The target is a DUF2642 domain-containing protein from Sporosarcina.

Target sequence: MINVKGGNKMSGKQTEVGLVSIVDSYLYQRLHGFRGKWVVINTTKNPLQGLLHSVSPDHVVIEVSDTPFYVRIQEIVWITEA

Starting minibinder sequence: SERRRLRREKARLLLRAERRGDYPEVAEFLRRNPEMAPEFIINPEYISEIPPEVMRLIVEYIRRKLRQQ

This is the structural model for those sequences.
Amino acid sequence: MINVKGGNKMSGKQTEVGLVSIVDSYLYQRLHGFRGKWVVINTTKNPLQGLLHSVSPDHVVIEVSDTPFYVRIQEIVWITEA
Amino acid sequence: SERRRLRREKARLLLRAERRGDYPEVAEFLRRNPEMAPEFIINPEYISEIPPEVMRLIVEYIRRKLRQQ
């Protein structure tokens, strides 16, 4: 698919970037359903359990024992209500 | 409530599985409590990190729910 923005041969790179953006948008939309709930979030570094305080396009804030932790959406492996 | 109790048990088993690699207990829990499977939201970029038997149980539950529509 031709990208009007570039006009050059960036289809491979644009496809890879586009797929990552689609995944981030999908996860962002699904995360809204957890706002205000107790959750377990597994990240690429460690699991966190706490209250999902806020959801933004690039990160969430989870309160673990009243301490806010900022987790980038691309670091989230899975989330579930707890 | 019963659903909240199941969520807490699910969370406990998942945290243990992440520390110890003990996913068969999670799979058995989901087999006994299939309604807990769709509460997982998985980042597709990490789908390969989900044990296949857990993923199969999640997919089978979703497939059943779609047929009930």
């Amino acid at each position: 698919m031709i990208n009007v923005k570039g006009g050059n041969k960036m289809s491979g790179k644009q496809t890879e970037v586009g797929l990552v953006s689609i995944v981030d948008s999908y996860l962002y939309q699904r995360l809204h359903g957890f706002r205000g709930k107790w959750v377990v979030i597994n990240t690429t570094k460690n699991p966190l359990q706490g209250l999902l305080h806020s959801v933004s396009p690039d990160h969430v804030v989870i309160e673990v024992s009243d301490t806010p932790f900022y987790v980038r959406i691309q670091e989230i492996v899975w989330i579930t209500e707890a | 409530s019963e659903r909240r109790r199941l969520r807490r048990e699910k969370a406990r088993l998942l945290l243990r599985a992440e520390r110890r690699g003990d996913y068969p207990e999670v799979a058995e829990f989901l087999r006994r409590n299939p309604e807990m499977a769709p509460e997982f939201i998985i980042n597709p970029e990490y789908i390969s990190e989900i044990p296949p038997e857990v993923m199969r149980l999640i997919v089978e539950y979703i497939r059943r729910k779609l047929r009930q529509q």

All structures and outcomes here are computed predictions, with no experiment to confirm them.

## Step 1: positions 41 and 58

The binder takes two edits, I to G at position 41 and I to Q at position 58. Its strand residue I41 pairs backbones with target I79 and rests against target R30, F34 and I79, while I58, in its fourth helix, has no consistent partner.

The pair is predicted to be strongly deleterious and is dropped. No reliable binding pose remains. Glycine probably strips away packing and loosens the strand, though the other edit may contribute.

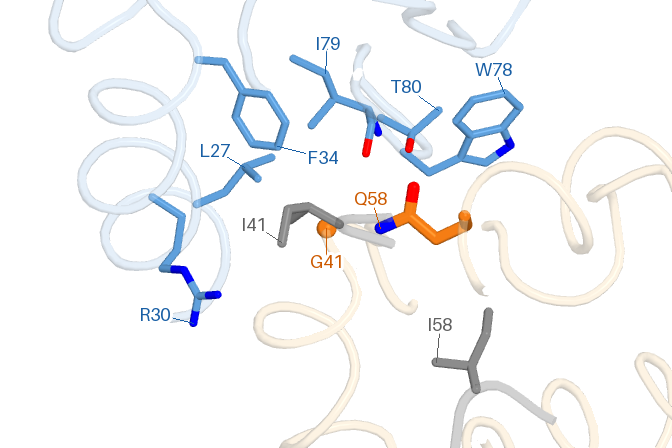
I to G at binder position 41 and I to Q at 58, with old side chains in gray, new in orange, and target residues including R30, F34 and I79 in blue. Here and below, any dashes link polar atoms that lie close in one sampled model; the discussion ignores those that don't recur across predictions.

## Step 2: position 14

In the binder's first helix, L to W at position 14 replaces a leucine lying against target W78.

This is computed to be unfavorable, so leucine stays. The binder can no longer be placed with confidence, perhaps because there is too little room for another indole beside the target's tryptophan.

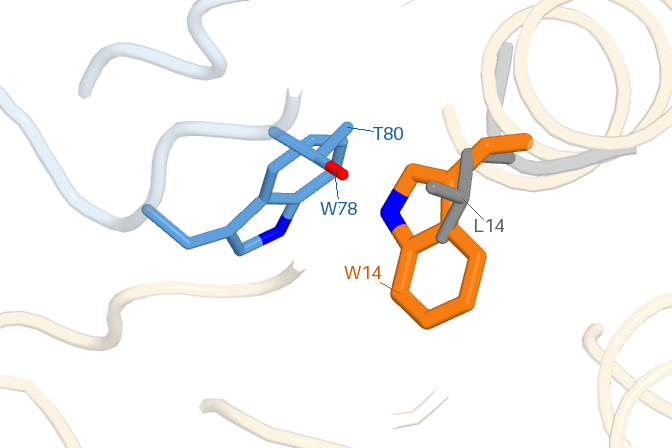
L to W at binder position 14, beside target W78 and T80.

## Step 3: positions 7 and 39

R to I at position 7 comes with E to R at position 39. Binder R7, in the first helix, forms a salt bridge with target E81 and leans on it and A82. Binder E39, in the third helix, hydrogen bonds through its backbone to target T80.

Together they are predicted to be deleterious, and neither is kept. The pose becomes uncertain. Losing the salt bridge is a plausible cause, but the two effects cannot be separated.

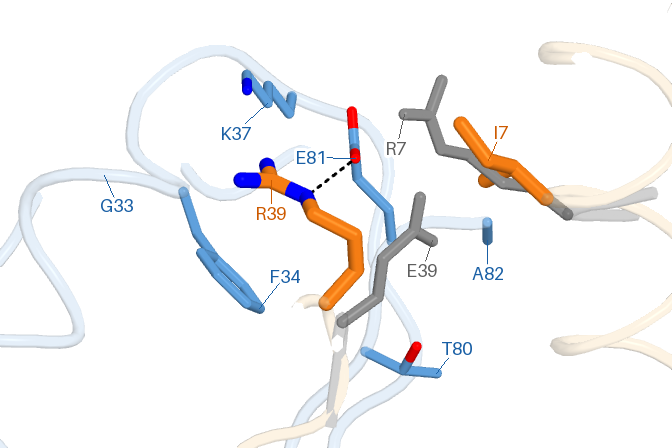
R to I at binder position 7 and E to R at 39, with target T80, E81 and A82.

## Step 4: positions 18 and 43

The edits are E to N at position 18 and N to M at position 43. The binder's first-helix E18 touches and hydrogen bonds to target N42. Its loop residue N43 sits against target L27 and V77 and hydrogen bonds to the target backbone at I76 and V77.

The combination is computed to be highly unfavorable and is discarded, with no dependable pose to inspect. Methionine lacks asparagine's hydrogen-bonding amide, and the shorter residue at 18 may not reach its partner; either could matter.

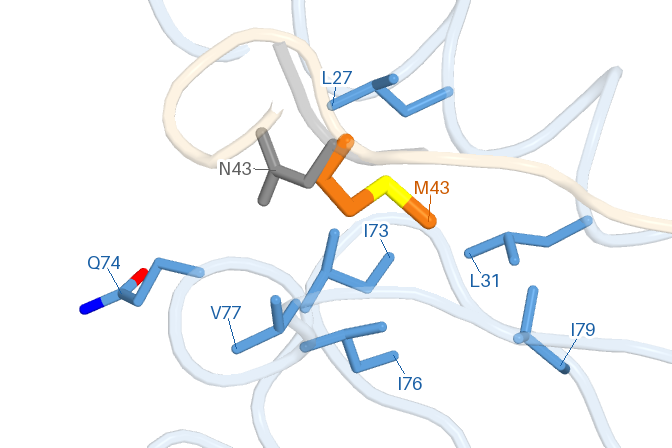
N to M at binder position 43, among target L27, I76 and V77.

## Step 5: position 18

E to I at position 18 changes only the binder glutamate that hydrogen bonds to target N42.

It is predicted to be strongly deleterious, leaving the start as the parent sequence. No clear binding mode emerges. A branched hydrocarbon cannot make that hydrogen bond, which suggests the site prefers a polar group with some reach.

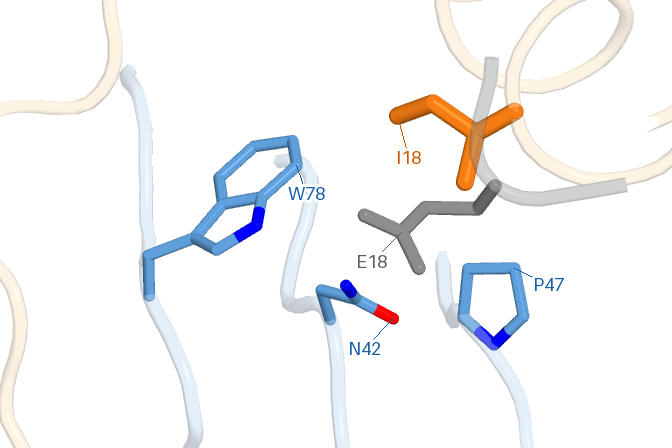
E to I at binder position 18, near target N42, P47 and W78.

## Step 6: positions 16 and 45

Two charges are reversed: R to E at position 16 and E to R at position 45. The binder's first-helix R16 has no lasting target contact, and its loop residue E45 only grazes target V23.

This step is computed to be favorable, and both edits enter the parent sequence. Binder R45 now forms a salt bridge with target D24 and lies along target Q74, while binder E16 stays out of contact and binder F40 loses its packing against target T80. Offering a positive charge to the target's aspartate is the likeliest gain, although neither edit is tested alone.

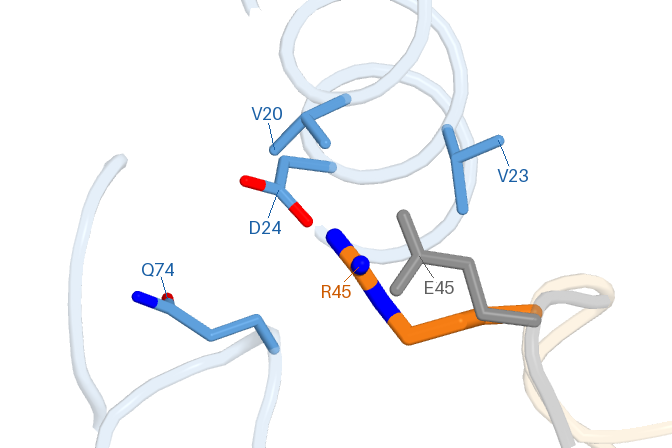
E to R at binder position 45, with target V20, V23, D24 and Q74.

## Step 7: positions 41 and 50

I to G at position 41 now accompanies I to K at position 50. Binder I41 contacts target R30, F34 and I79, whereas the binder's loop residue I50 just brushes target V77 and W78.

Predicted to be severely deleterious, the pair is set aside. The pose is again unresolved. Two variants sharing this glycine cast suspicion on the loss of I41, without isolating it.

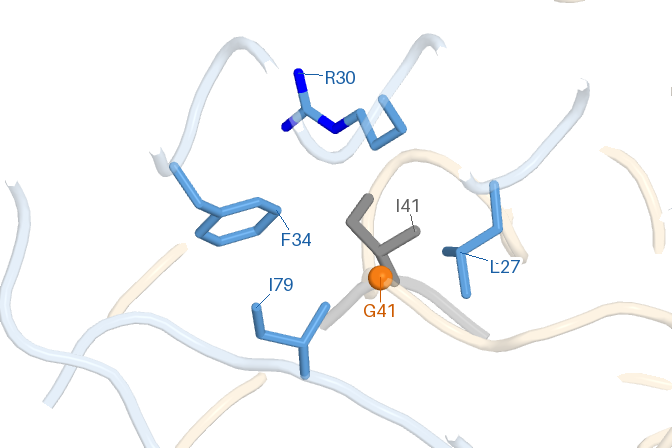
I to G at binder position 41, facing target L27, R30, F34 and I79.

## Step 8: position 7

R to A at position 7 shortens the binder side chain that pairs with target E81 and touches target A82.

The edit is computed to be highly unfavorable, and arginine is retained. No convincing complex forms. Since nothing else changes, the arginine's charge, its long packing surface or both appear to anchor this end of the helix.

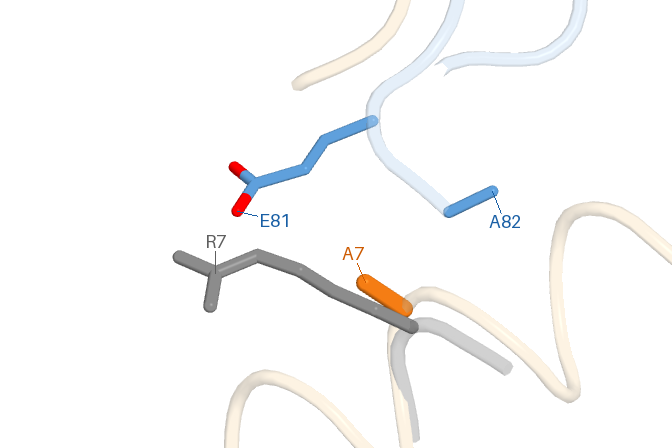
R to A at binder position 7, beside target E81 and A82.

## Step 9: position 39

E to M at position 39 removes a negative binder charge close to target E81. The old residue also hydrogen bonds through its backbone to target T80.

The change is predicted to be deleterious and is not adopted. Methionine keeps the backbone bond, but binder K10 loses its hydrogen bond to the backbone of target E81. Any relief of repulsion may be outweighed by that nearby disturbance.

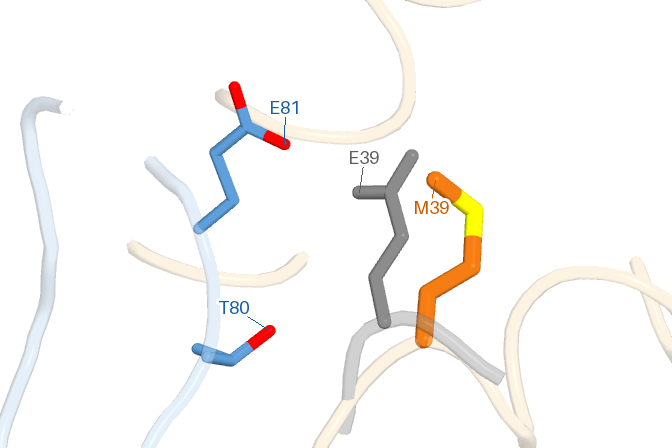
E to M at binder position 39, with target T80 and E81.

## Step 10: position 18

E to R at position 18 replaces a binder glutamate that, in the current parent sequence, touches and hydrogen bonds to target N42 and W78.

Arginine is computed to be highly favorable and is carried forward. It preserves the contacts with target N42, packs against target P47 and hydrogen bonds to the backbone of target K45. Binder Y23, meanwhile, picks up a hydrogen bond to target W78. Arginine's length and multiple donors probably let it engage the target's strand and neighboring loop at once.

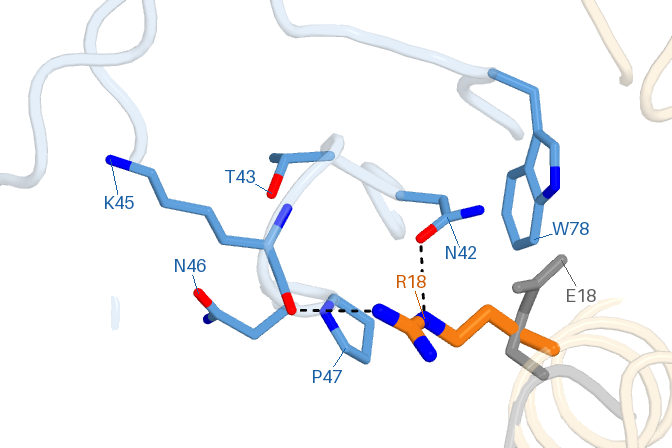
E to R at binder position 18, among target N42, K45, P47 and W78.

## Step 11: position 39

Next is E to N at position 39. The binder glutamate now makes backbone hydrogen bonds to target T80 and E81, and lies against the latter despite their like charges.

This is predicted to be strongly deleterious, so glutamate stays. Asparagine retains those bonds and the packing, but binder K10 again loses its bond to the target E81 backbone. That may contribute, though it does not explain a larger penalty than methionine's.

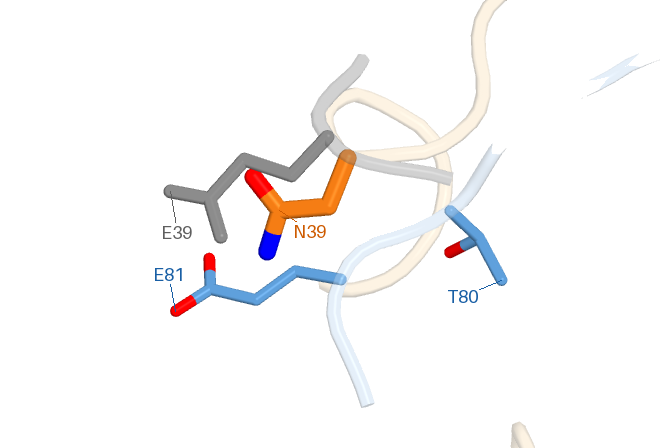
E to N at binder position 39, next to target T80 and E81.

## Step 12: positions 15 and 43

L to Q at position 15 is combined with N to M at position 43. The binder's first-helix L15 covers target V40 and P47, and its N43 touches target L27 and V77 while bonding to the target backbone at I76 and V77.

The result is computed to be very unfavorable, and both edits are dropped. No trustworthy pose is found. Methionine at 43 is again suspect, but placing polar glutamine on a hydrophobic patch could also be costly.

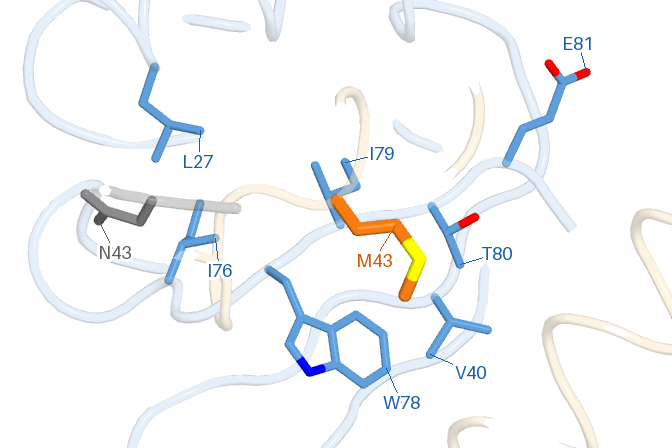
N to M at binder position 43, overlaid on the earlier design's pose, with target residues including L27, I76 and W78.

## Step 13: position 24

P to S at position 24 alters a residue in the binder's second helix that has no regular contact with the target.

Serine is predicted to be beneficial and joins the parent sequence. It gains no steady partner, so contacts do not explain the result. An effect on the binder's own backbone is possible.

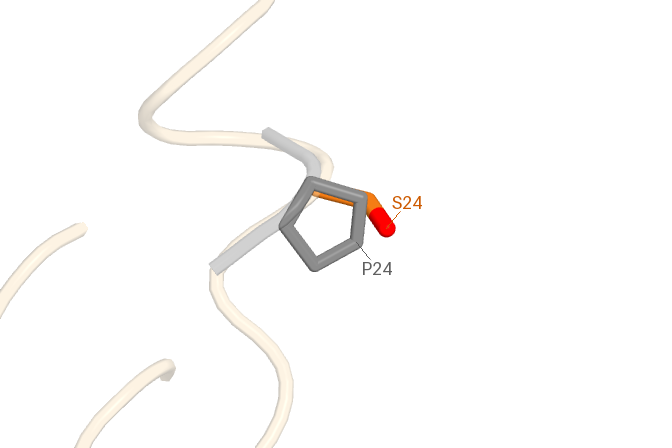
P to S at binder position 24, with no target residue near enough to show.

## Step 14: position 38

P to V at position 38 changes a proline in the binder's third helix, also without a persistent target contact.

This edit is computed to be highly unfavorable and is discarded. Valine only skims target R30, which hardly accounts for so large an effect. The proline may help shape the backbone leading into the binder's strand.

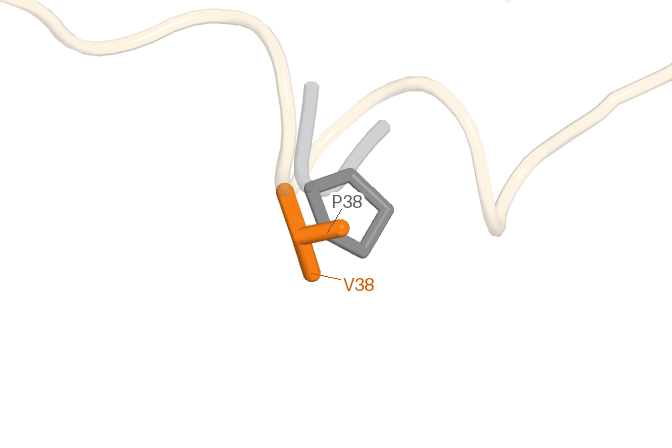
P to V at binder position 38, with no target residue within drawing range.

## Step 15: position 39

E to D at position 39 keeps the charge and removes one methylene. The binder glutamate's backbone bonds to target T80 and E81.

Aspartate is predicted to be deleterious, and the parent sequence stands. Both backbone bonds and the nearby like charge persist, but binder K10 no longer packs against target T80. All three single edits here cost K10 a contact, hinting that glutamate helps position that lysine.

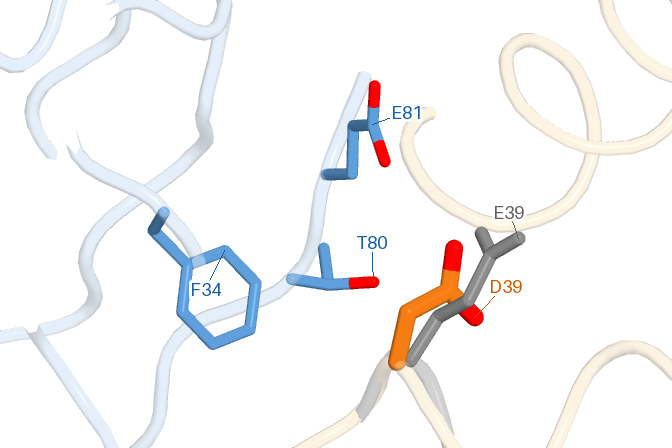
E to D at binder position 39, near target F34, T80 and E81.

## Step 16: positions 40 and 44

This step pairs F to N at position 40 with P to I at position 44. The binder's strand residue F40 rests on target W78 and T80, and its loop residue P44 on target V23 and Y26.

The two are computed to be strongly unfavorable and are not kept. The binder's placement is unreliable. Lost aromatic packing, a less constrained loop or both could be responsible.

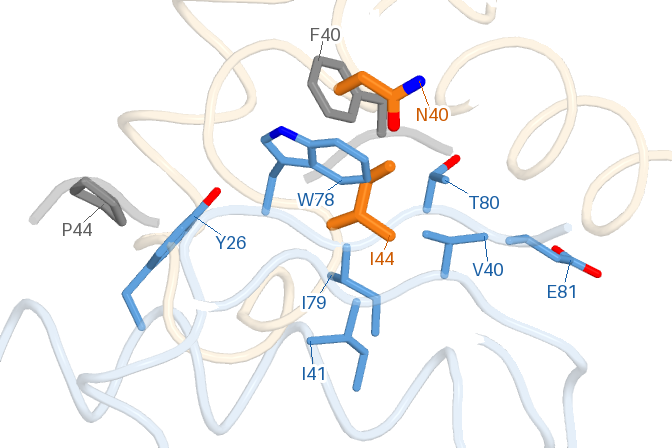
F to N at binder position 40 and P to I at 44, overlaid on the earlier design's pose, with target Y26, W78 and T80.

## Step 17: positions 40 and 45

F to A at position 40 comes with R to Y at position 45. Binder F40 contacts target W78 and T80, while binder R45 touches target V20 and Q74 and pairs with target D24.

The variant is predicted to be severely deleterious and is left behind. It has no well-defined pose. The strand's aromatic ring and the loop's positive charge go together, so their shares of the penalty are unknown.

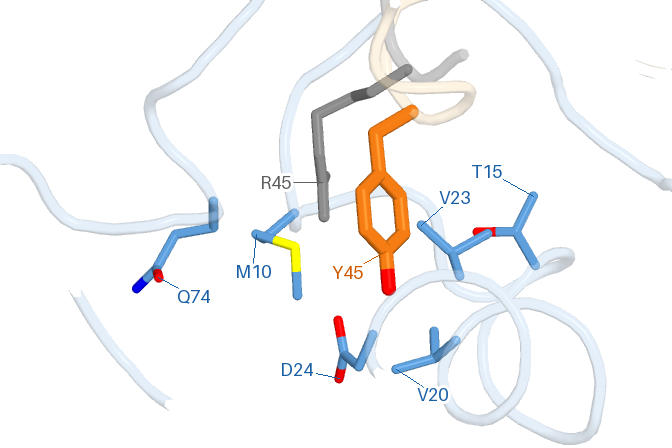
R to Y at binder position 45, with target V20, V23, D24 and Q74.

## Step 18: position 23

Y to W at position 23 enlarges the binder loop residue that hydrogen bonds to target W78.

Tryptophan is computed to be favorable and is kept. The hydrogen bond disappears and the new ring makes only glancing contact with target W78, leaving the gain unexplained by the interface.

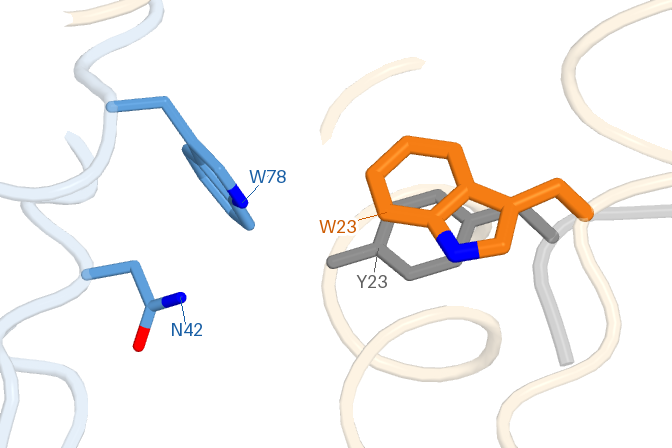
Y to W at binder position 23, near target N42 and W78.

## The resulting design and the target's preferences

The best design overall carries E16, R18, W23, S24 and R45, and is computed to be far more favorable than the start.

Final sequence: SERRRLRREKARLLLEARRRGDWSEVAEFLRRNPEMAPEFIINPRYISEIPPEVMRLIVEYIRRKLRQQ

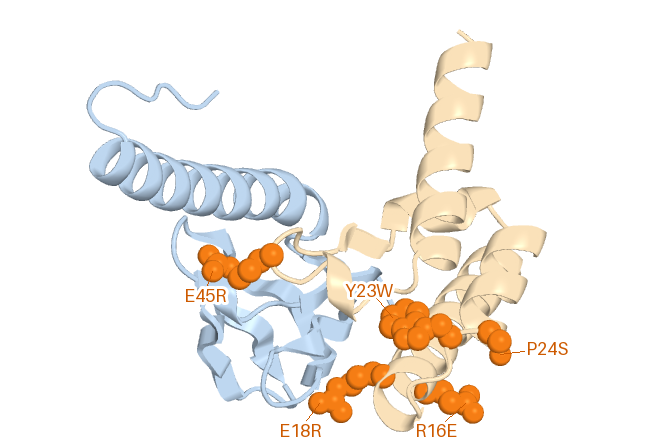
The whole final complex, with the target in pale blue, the binder in pale orange, and side chains that differ from the start as orange spheres.

The predictions favor a binder strand that pairs with the target backbone at I79, with hydrophobic I41 against target R30, F34 and I79 and aromatic F40 over target W78 and T80. In the following binder loop, they favor the amide of N43 near the target backbone at I76, P44 against target V23 and Y26, and positive R45 opposite target D24. These preferences rest on paired edits and modelled contacts. Binder Y46 also packs against target T44, Q74, I76 and V77, but is never varied.

Along the binder's first helix, single edits favor arginine at 7 for target E81, leucine over bulky tryptophan at 14 for target W78, and arginine at 18 as a long hydrogen-bond donor to target N42 and the K45 backbone. In the models, binder L15 covers hydrophobic target V40 and P47, and binder K10 bonds to target T80 and E81. The predictions also prefer binder W23, S24, P38 and E39, for reasons their direct contacts do not settle.

They disfavor trimming the binder's anchoring side chains, putting isoleucine at its polar position 18, and replacing its E39 merely because a like charge lies nearby.